The target was a bacterial acylphosphatase, a small enzyme that hydrolyses acyl phosphates. The site covered the edge of its β-sheet, one face of the adjoining helix and a short loop, and the binder was an antibody Fv.

Target sequence: MIAKRLRVHGLVQGVGFRFSAMHEARQLGVNGWVRNRLDGSVEIQVEGGADAVNAMMRWAAHGPASARVVRLEVRDEKLEGCKDFSEHATY

Starting binder sequence: VH: EVQLVESGGGLVQPGGSLRLSCAASGFDLEFDYINWVRQAPGKGLEWVGQIGGSVFDYTTHYAESVKGRFTISRDDSKNSLYLQMNSLKTEDTAVYYCARDDMFSGSGFAYWGQGTTVTVSS VL: DIVMTQTPLSLSVTPGQPASISCKSSQSLLLTRRLTLLNWVLQKPGQSPQRLIYEVSNRGSGVPDRFSGSGSGTDFTLKISRVEAEDVGVYYCMQDLKGYTFGQGTKLEIK

Here is the predicted structure of the unmutated complex.
């Protein structure tokens, strides 16, 4: 079990990114959360097996078809013990 | 350390072909676009084309000036990119650089190779 | 295609003095309200290009803080607060909003 924190920059808000992230997380079997940030980025906490977390990161680098990802920031993170993949409030 | 090393440049006649290589090391090719940029003698920089990693389904894009004549490919087992240049013209004479646009380093080209020289003349 | 226009095309500066280079794009380079896809590249004599500034104002790795970028929309500026001998070369602005295009370059020389 590992956790990563992602920050996705680009044309990523208002394009279905959060909805698609929840769908993709369900397909990959990862837990965590996604939220919009006030700077226009999308923030993702992703937790799971290493292969599944890496697959989620690969998806986030592209996002849904309507998104244009310019930059992806990734850091290792502590497990929060998420039991699902949910949407969090904008900050 | 990230490195990009171009090779395969040389002298070729108009109408000829040449294949350039870009050997990549020190980074994960899956998340990036590798670009070819050229510089004619005494001139500025001109983007030629790019190929994306597996994250981008290996998508290619080309400048209009080279479409149909140049093809970019990659061989991940060798960490190498190739620029196949066909139907070469004198205006293709340039130093050719490979340059990395990766997802993690911000916009533009964070890393550049040393370049390889192509001369197209009779 | 987005055309990038630099002024001046040549600049001769006394060491220790400031320098300023303008870049104008034929179209806005905004991707979002917070993200503008304008970059600066330096090519020193006999060397390959190197990224200097990305996303208008962010310095590339290892770039001294005497280099700064600013601007918005279609108008951008690169400033060097105190020019040093190692700053000689050709400076290019570059957009990556729609394809990739470079300005003509500005050659910086020391007086």

On the target, the helix supplied Met57, Arg58, Ala61 and His62. The strands supplied His9 to Leu11, Arg68 to Leu72, and Val74, and the loop supplied Leu38 and Asp39. Residues are numbered sequentially along each chain, without an antibody numbering scheme.

All structures and binding changes were computed, and none was checked by experiment. Each mutant was compared with the parent, meaning the best design up to that point.

## Mutant 1: heavy-chain Met103→Trp

In the prediction, Met103→Trp seemed to hurt binding badly. This CDR-H3 methionine had rested against target Ala61, Val69, Arg71 and Leu72, with a backbone-to-backbone hydrogen bond to Leu72. The mutant could not be placed reliably on the target. The rigid indole was probably too bulky for the space between helix and strand.

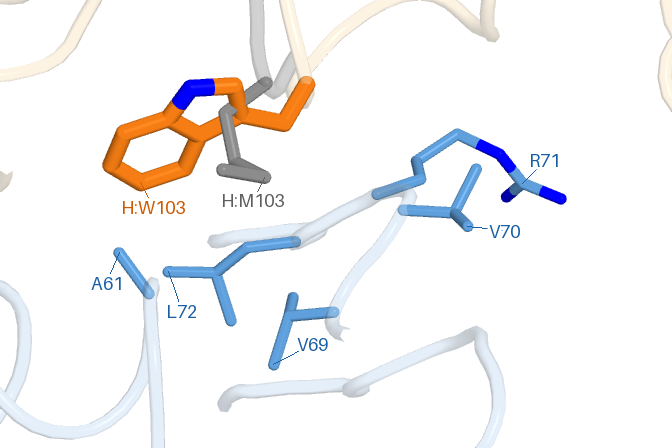
Heavy-chain Met103→Trp, with the old side chain in gray, the new one in orange, and target Ala61 and Val69 to Leu72 in blue. Each close-up shows one of several predicted models, with close polar atoms joined by dashes; some don't hold up in repeat predictions, and the text doesn't count them.

## Mutant 2: heavy-chain Gly106→Val

For Gly106→Val, the computed call was weaker binding than the parent's. The CDR-H3 glycine had only grazed target Arg71. Valine gained packing and a backbone hydrogen bond with target Val70, and light-chain Leu35 reached target His9. However, heavy-chain Phe31 and Met103 both lost target Ala61, and Met103 also lost target Val69. Making room for valine apparently cost more than the new contacts returned.

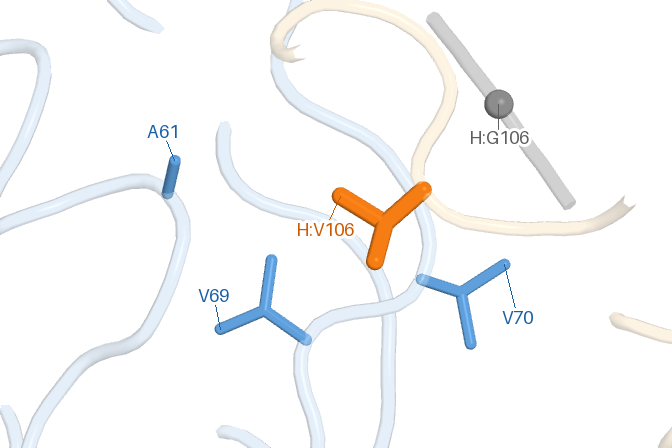
Heavy-chain Gly106→Val with target Ala61, Val69 and Val70, the parent overlaid on the new pose.

## Mutant 3: heavy-chain Gly106→Trp

Applied to this binder, Gly106→Trp was predicted to be highly detrimental. It put the largest side chain where glycine had skimmed target Arg71, and no dependable binding pose emerged. As with valine, the loop may have lacked room, or needed a backbone shape that glycine adopts more easily.

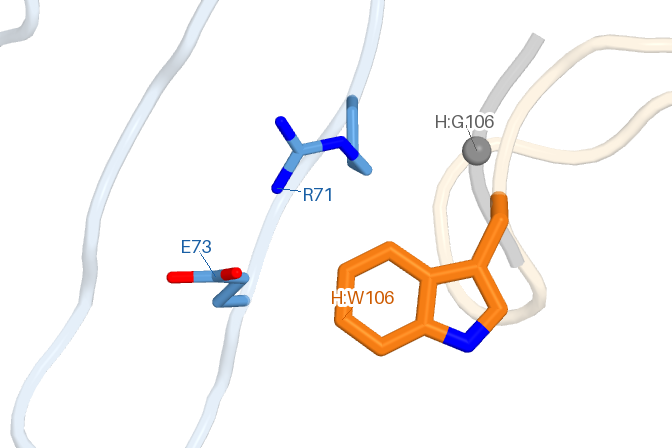
Heavy-chain Gly106→Trp beside target Arg71 and Glu73.

## Mutant 4: light-chain Leu37→His

Modelling suggested that Leu37→His greatly harmed binding. The CDR-L1 leucine had lain against target Val70, whereas the mutant's position on the target was uncertain. A flat, polar imidazole was likely a poor substitute for leucine against the valine's methyl groups.

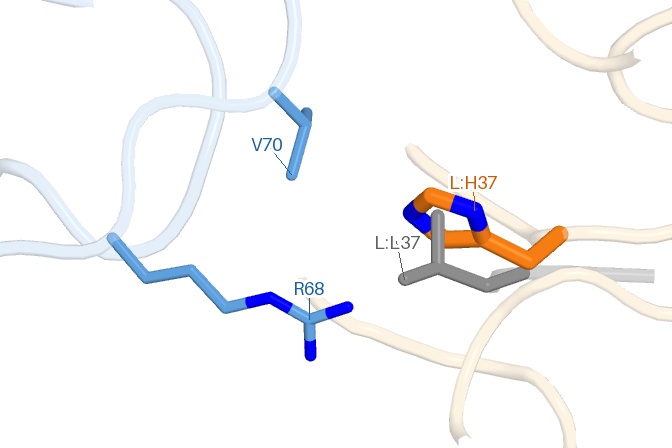
Light-chain Leu37→His near target Arg68 and Val70.

## Mutant 5: heavy-chain Phe104→Ser

With Phe104→Ser, predicted binding fell far below the parent's. The CDR-H3 ring had covered target Leu72 and Val74, and the serine version gave no trustworthy complex. Small, polar serine presumably could not shield this hydrophobic patch from water.

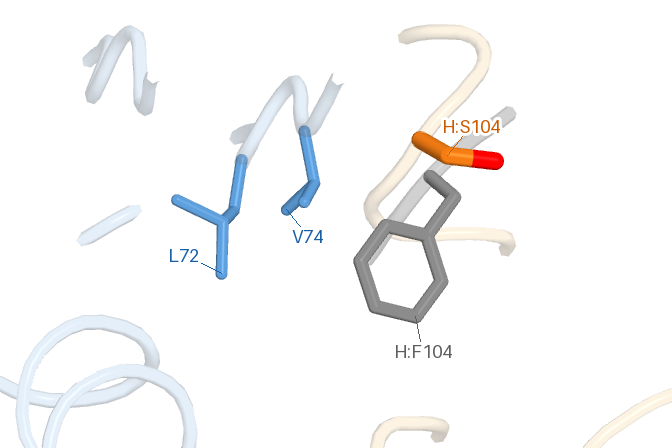
Heavy-chain Phe104→Ser with target Leu72 and Val74.

## Mutant 6: heavy-chain Gly106→Asp

Gly106→Asp was predicted to be very damaging to binding. Glycine's light contact with target Arg71 might suggest room for a salt bridge, but the aspartate mutant had no reliable pose. Branched, aromatic and acidic replacements had now all fared worse, pointing to a need for glycine's size or flexibility.

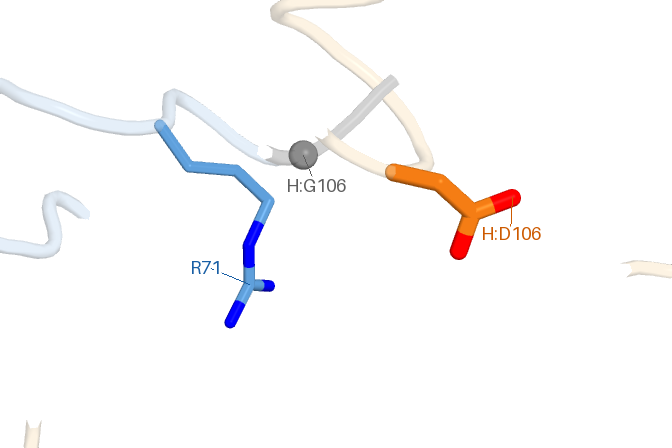
Heavy-chain Gly106→Asp near target Arg71.

## Mutant 7: light-chain Glu55→Asp

Glu55→Asp appeared to weaken binding sharply in the model. The CDR-L2 glutamate had formed a salt bridge with target Arg71, and the mutant could not be positioned with confidence. Aspartate kept the charge but was one methylene shorter, so reach probably mattered.

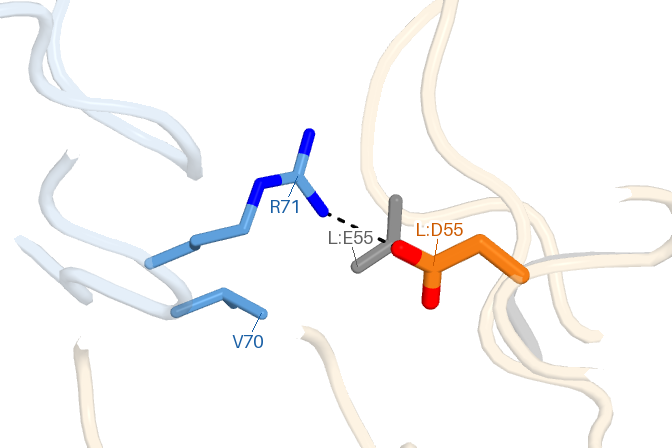
Light-chain Glu55→Asp beside target Val70 and Arg71.

## Mutant 8: light-chain Asp96→Asn

The computed call on Asp96→Asn was improved binding, and this mutant became the parent. In CDR-L3, both residues hydrogen-bonded through their backbone to target Arg68. The new contacts lay elsewhere, as heavy-chain Val55 and Phe56 in CDR-H2 met target His62. Removing a charge while keeping the shape may have let the loops settle differently, though the local contacts did not show how.

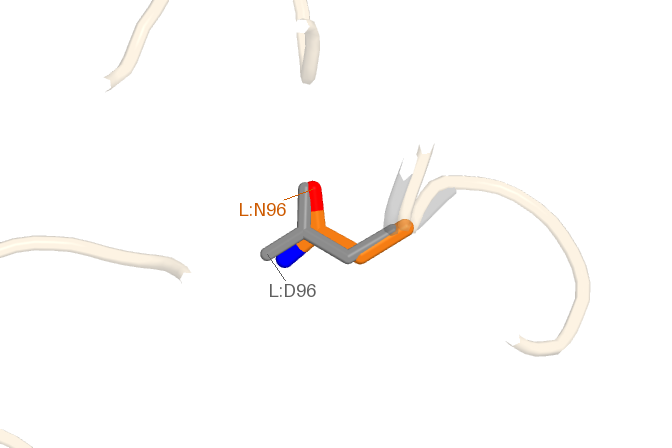
Light-chain Asp96→Asn, with no target residue near enough to draw.

## Mutant 9: heavy-chain Met103→Glu

On the new parent, Met103→Glu was predicted to be detrimental. Methionine had touched target Ala61 and Leu72 here. Glutamate kept the backbone bond to Leu72 but lay against target Val70 and Arg71 instead. Heavy-chain Phe31 lost target Met57 and Ala61, and heavy-chain Val55 also lost Ala61. The carboxylate probably avoided the nonpolar groove, loosening the hold on the helix.

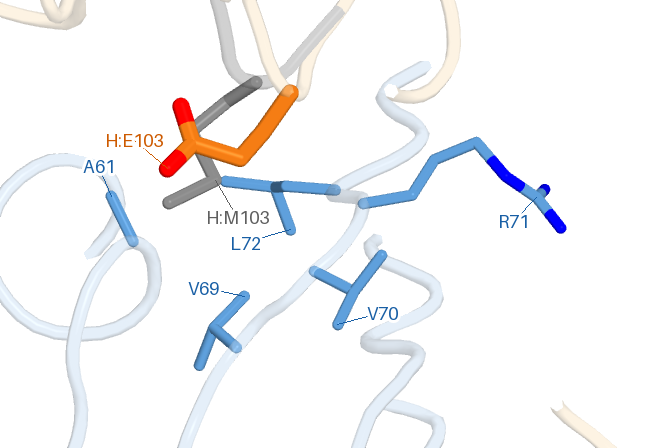
Heavy-chain Met103→Glu with target Ala61 and Val69 to Leu72.

## Mutant 10: heavy-chain Met103→Ile

Met103→Ile seemed binding-neutral in the prediction, so the parent kept methionine. Isoleucine preserved the packing against target Ala61 and Leu72 and the backbone bond to Leu72, while adding target Val70 and Arg71. A similarly sized hydrophobic residue apparently fitted, but touching more residues did not itself bring an advantage.

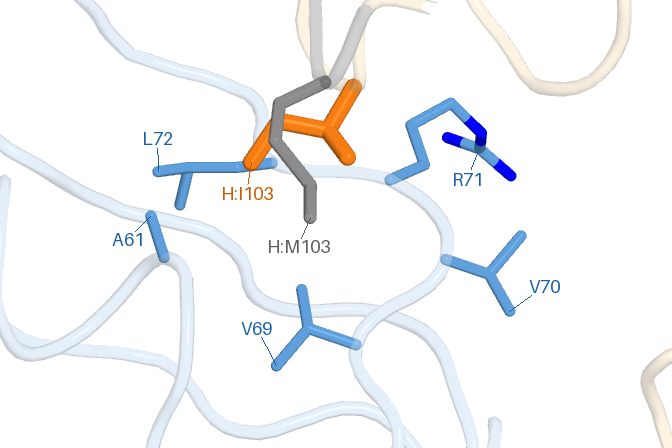
Heavy-chain Met103→Ile with target Ala61 and Val69 to Leu72.

## Mutant 11: heavy-chain Ser107→Lys

For Ser107→Lys, computed binding was much weaker than the parent's. The CDR-H3 serine had brushed target Val70, while lysine found no lasting partner on the target. Heavy-chain Phe56 also lost target His62, and light-chain Thr32 lost target Leu11. A long, positive side chain may have crowded the loop or been repelled by the arginine-bearing strand.

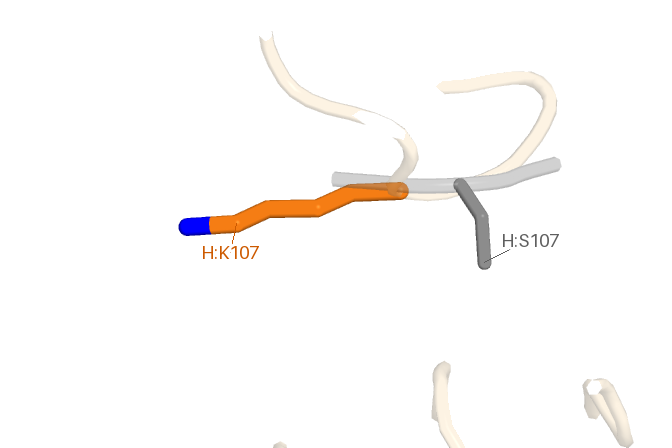
Heavy-chain Ser107→Lys, with the parent overlaid on the new pose and no target residue close enough to draw.

## Mutant 12: light-chain Glu55→Gln

In this binder, Glu55→Gln was predicted to be strongly unfavorable. Glutamine matched glutamate's length but lacked the charge for the salt bridge to target Arg71, and no convincing pose resulted. Together with the aspartate mutant, this suggested that the position needed both charge and reach.

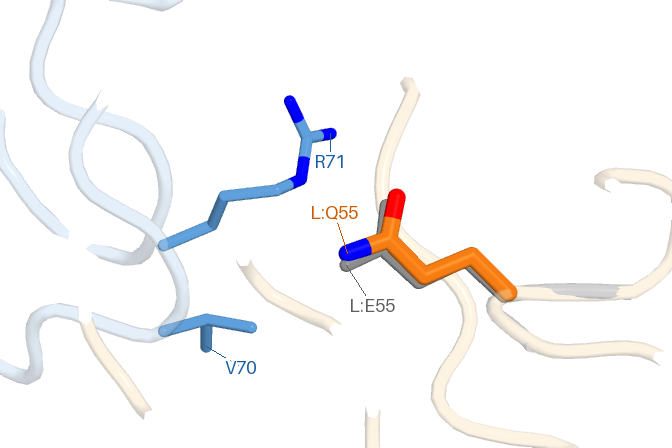
Light-chain Glu55→Gln with target Val70 and Arg71, the mutant overlaid on the parent's pose.

## Mutant 13: heavy-chain Gly108→Pro

Gly108→Pro seemed to help binding in the model and was carried forward alongside light-chain Asn96. Neither residue at this CDR-H3 position made persistent contact with the target, and heavy-chain Met103 lost target Ala61, so the contacts did not explain the gain. Proline restricts backbone rotation and may have steadied the loop in a useful shape.

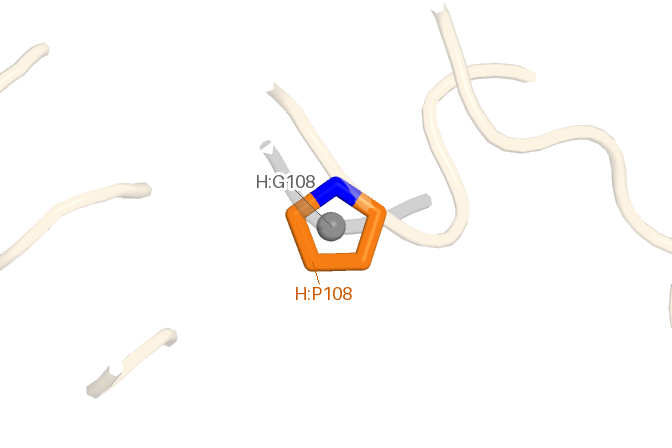
Heavy-chain Gly108→Pro, with no target residue within drawing range.

## Mutant 14: heavy-chain Phe104→Tyr

The prediction for Phe104→Tyr was weakened binding relative to the parent. Phenylalanine had sat against target Leu72 and Val74, but tyrosine only skimmed these and Arg71. Heavy-chain Phe31 lost target Met57, heavy-chain Met103 lost target Val69, and light-chain Glu55 lost its salt bridge, although light-chain Arg34 gained a hydrogen bond to the backbone of target Asp39. The added hydroxyl probably suited the nonpolar patch poorly and shifted the binder.

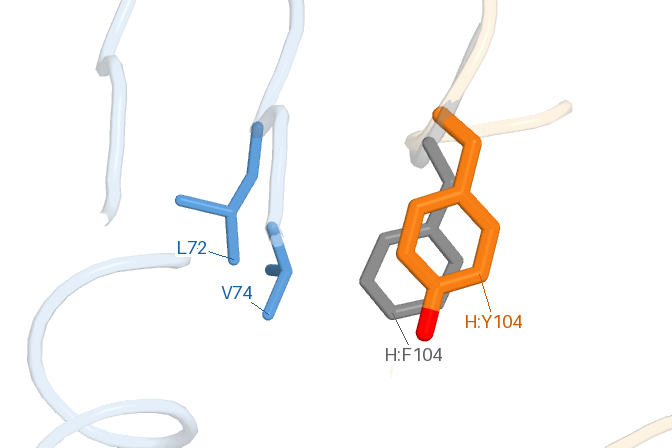
Heavy-chain Phe104→Tyr beside target Leu72 and Val74.

## Mutant 15: heavy-chain Met103→Ile

Applied to the parent carrying heavy-chain Pro108, Met103→Ile was predicted to be beneficial and was kept. Methionine had contacted target Val69, Arg71 and Leu72. Isoleucine packed against Val69 and regained target Ala61, preserving the backbone bond to Leu72, while light-chain Thr32 lost target Leu11.

The same edit had been neutral when methionine still reached Ala61. Restoring that contact may explain the difference: an edit's value can depend on the loop around it.

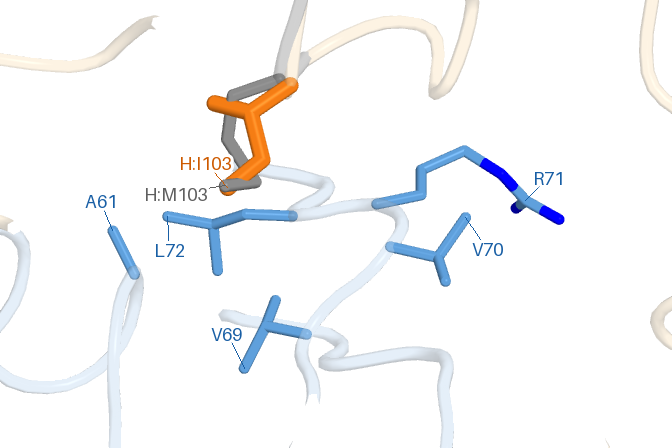
Heavy-chain Met103→Ile among target Ala61 and Val69 to Leu72.

## Mutant 16: heavy-chain Glu30→Asp

Glu30→Asp looked neutral for modelled binding and was not adopted. Both CDR-H1 acids formed a salt bridge with target Arg58, though aspartate gave up the packing against it, and heavy-chain Val55 lost target His62. Unlike the bridge to target Arg71, this one seemed to tolerate a shorter acid.

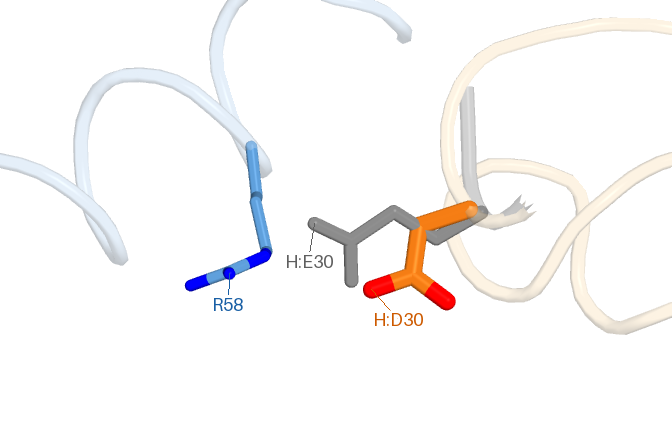
Heavy-chain Glu30→Asp beside target Arg58.

## Mutant 17: heavy-chain Phe31→Tyr

With Phe31→Tyr, computed binding was essentially unchanged, and the parent stood. Either ring in CDR-H1 lay against target Met57, Arg58 and Ala61. The helix face apparently had room for a hydroxyl, in contrast to the patch beneath heavy-chain Phe104.

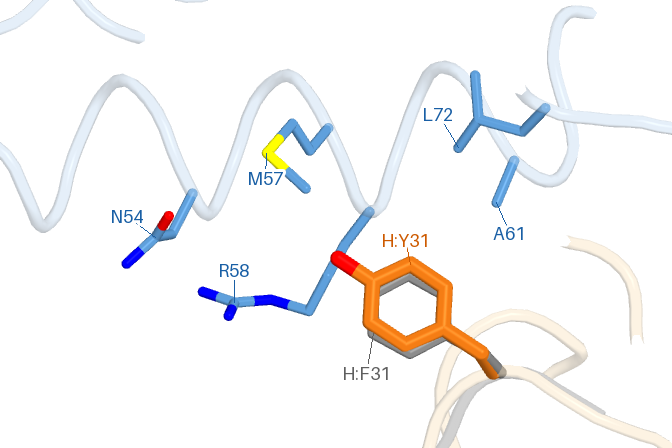
Heavy-chain Phe31→Tyr with target Asn54, Met57, Arg58, Ala61 and Leu72.

## Mutant 18: light-chain Leu35→Glu

Leu35→Glu was predicted to be neutral for binding and was not retained. The CDR-L1 leucine had touched target His9, Gly10 and Val70. Glutamate kept only Gly10 but added a hydrogen bond to its backbone. Light-chain Thr32 regained target Leu11 and light-chain Arg34 bonded to the backbone of target Asp39, while light-chain Glu55 lost its salt bridge. The gains and losses plausibly cancelled.

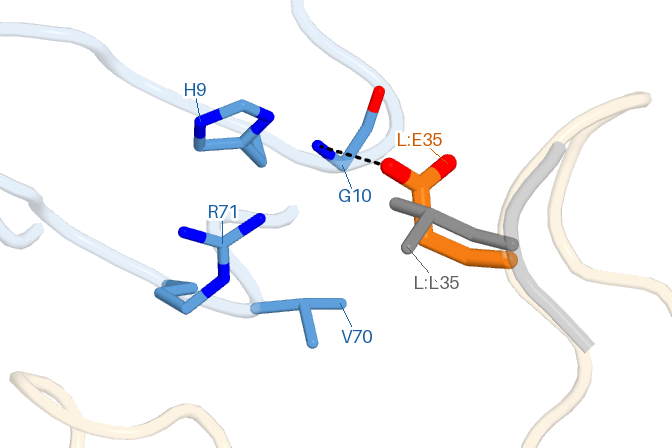
Light-chain Leu35→Glu with target His9, Gly10, Val70 and Arg71.

## The resulting design

Mutant 15 ranked highest, combining light-chain Asp96→Asn with heavy-chain Gly108→Pro and Met103→Ile. Its predicted binding was far better than the starting design's, and its interface was modelled with confidence.

Final binder sequence: VH: EVQLVESGGGLVQPGGSLRLSCAASGFDLEFDYINWVRQAPGKGLEWVGQIGGSVFDYTTHYAESVKGRFTISRDDSKNSLYLQMNSLKTEDTAVYYCARDDIFSGSPFAYWGQGTTVTVSS VL: DIVMTQTPLSLSVTPGQPASISCKSSQSLLLTRRLTLLNWVLQKPGQSPQRLIYEVSNRGSGVPDRFSGSGSGTDFTLKISRVEAEDVGVYYCMQNLKGYTFGQGTKLEIK

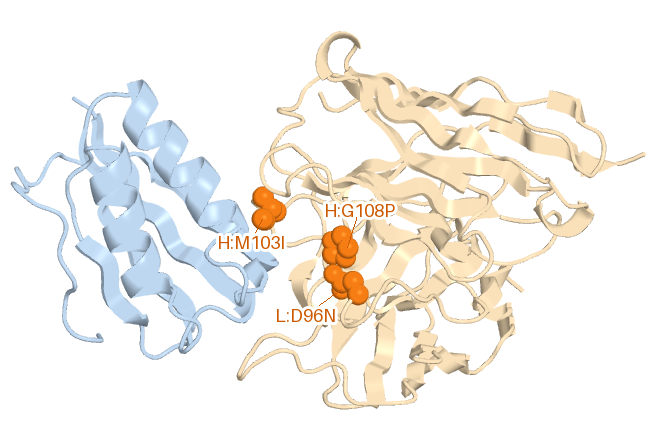
The whole final complex, with the target in pale blue, the binder in pale orange and side chains that differ from the start as orange spheres.

## What this target wants from a binder

The predictions favored a closely fitted hydrophobic center. Heavy-chain position 103 did best with a medium-sized nonpolar side chain, with isoleucine ahead once Pro108 was present, touching target Ala61 and Val69 while its backbone bonded to Leu72. Heavy-chain Phe104 suited target Leu72 and Val74, and light-chain Leu37 suited target Val70.

Around that center, the favored design paired each of three target arginines with a partner: Arg71 with light-chain Glu55, Arg58 with an acid at heavy-chain position 30, and Arg68 with the backbone of light-chain Asn96 and Leu97. Heavy-chain Phe31, Val55 and Phe56 covered the helix. Glycine at heavy-chain 106, proline at heavy-chain 108 and a neutral amide at light-chain 96 were preferred, perhaps for loop shape. The rim was more forgiving, accepting heavy-chain Asp30 or Tyr31, or light-chain Glu35.

In the heavy chain, the predictions argued against a bulky ring or an acid at 103, a hydroxyl-bearing residue at 104, a larger residue at 106 and lysine at 107. In the light chain, they argued against histidine at 37 and against shortening or neutralizing Glu55.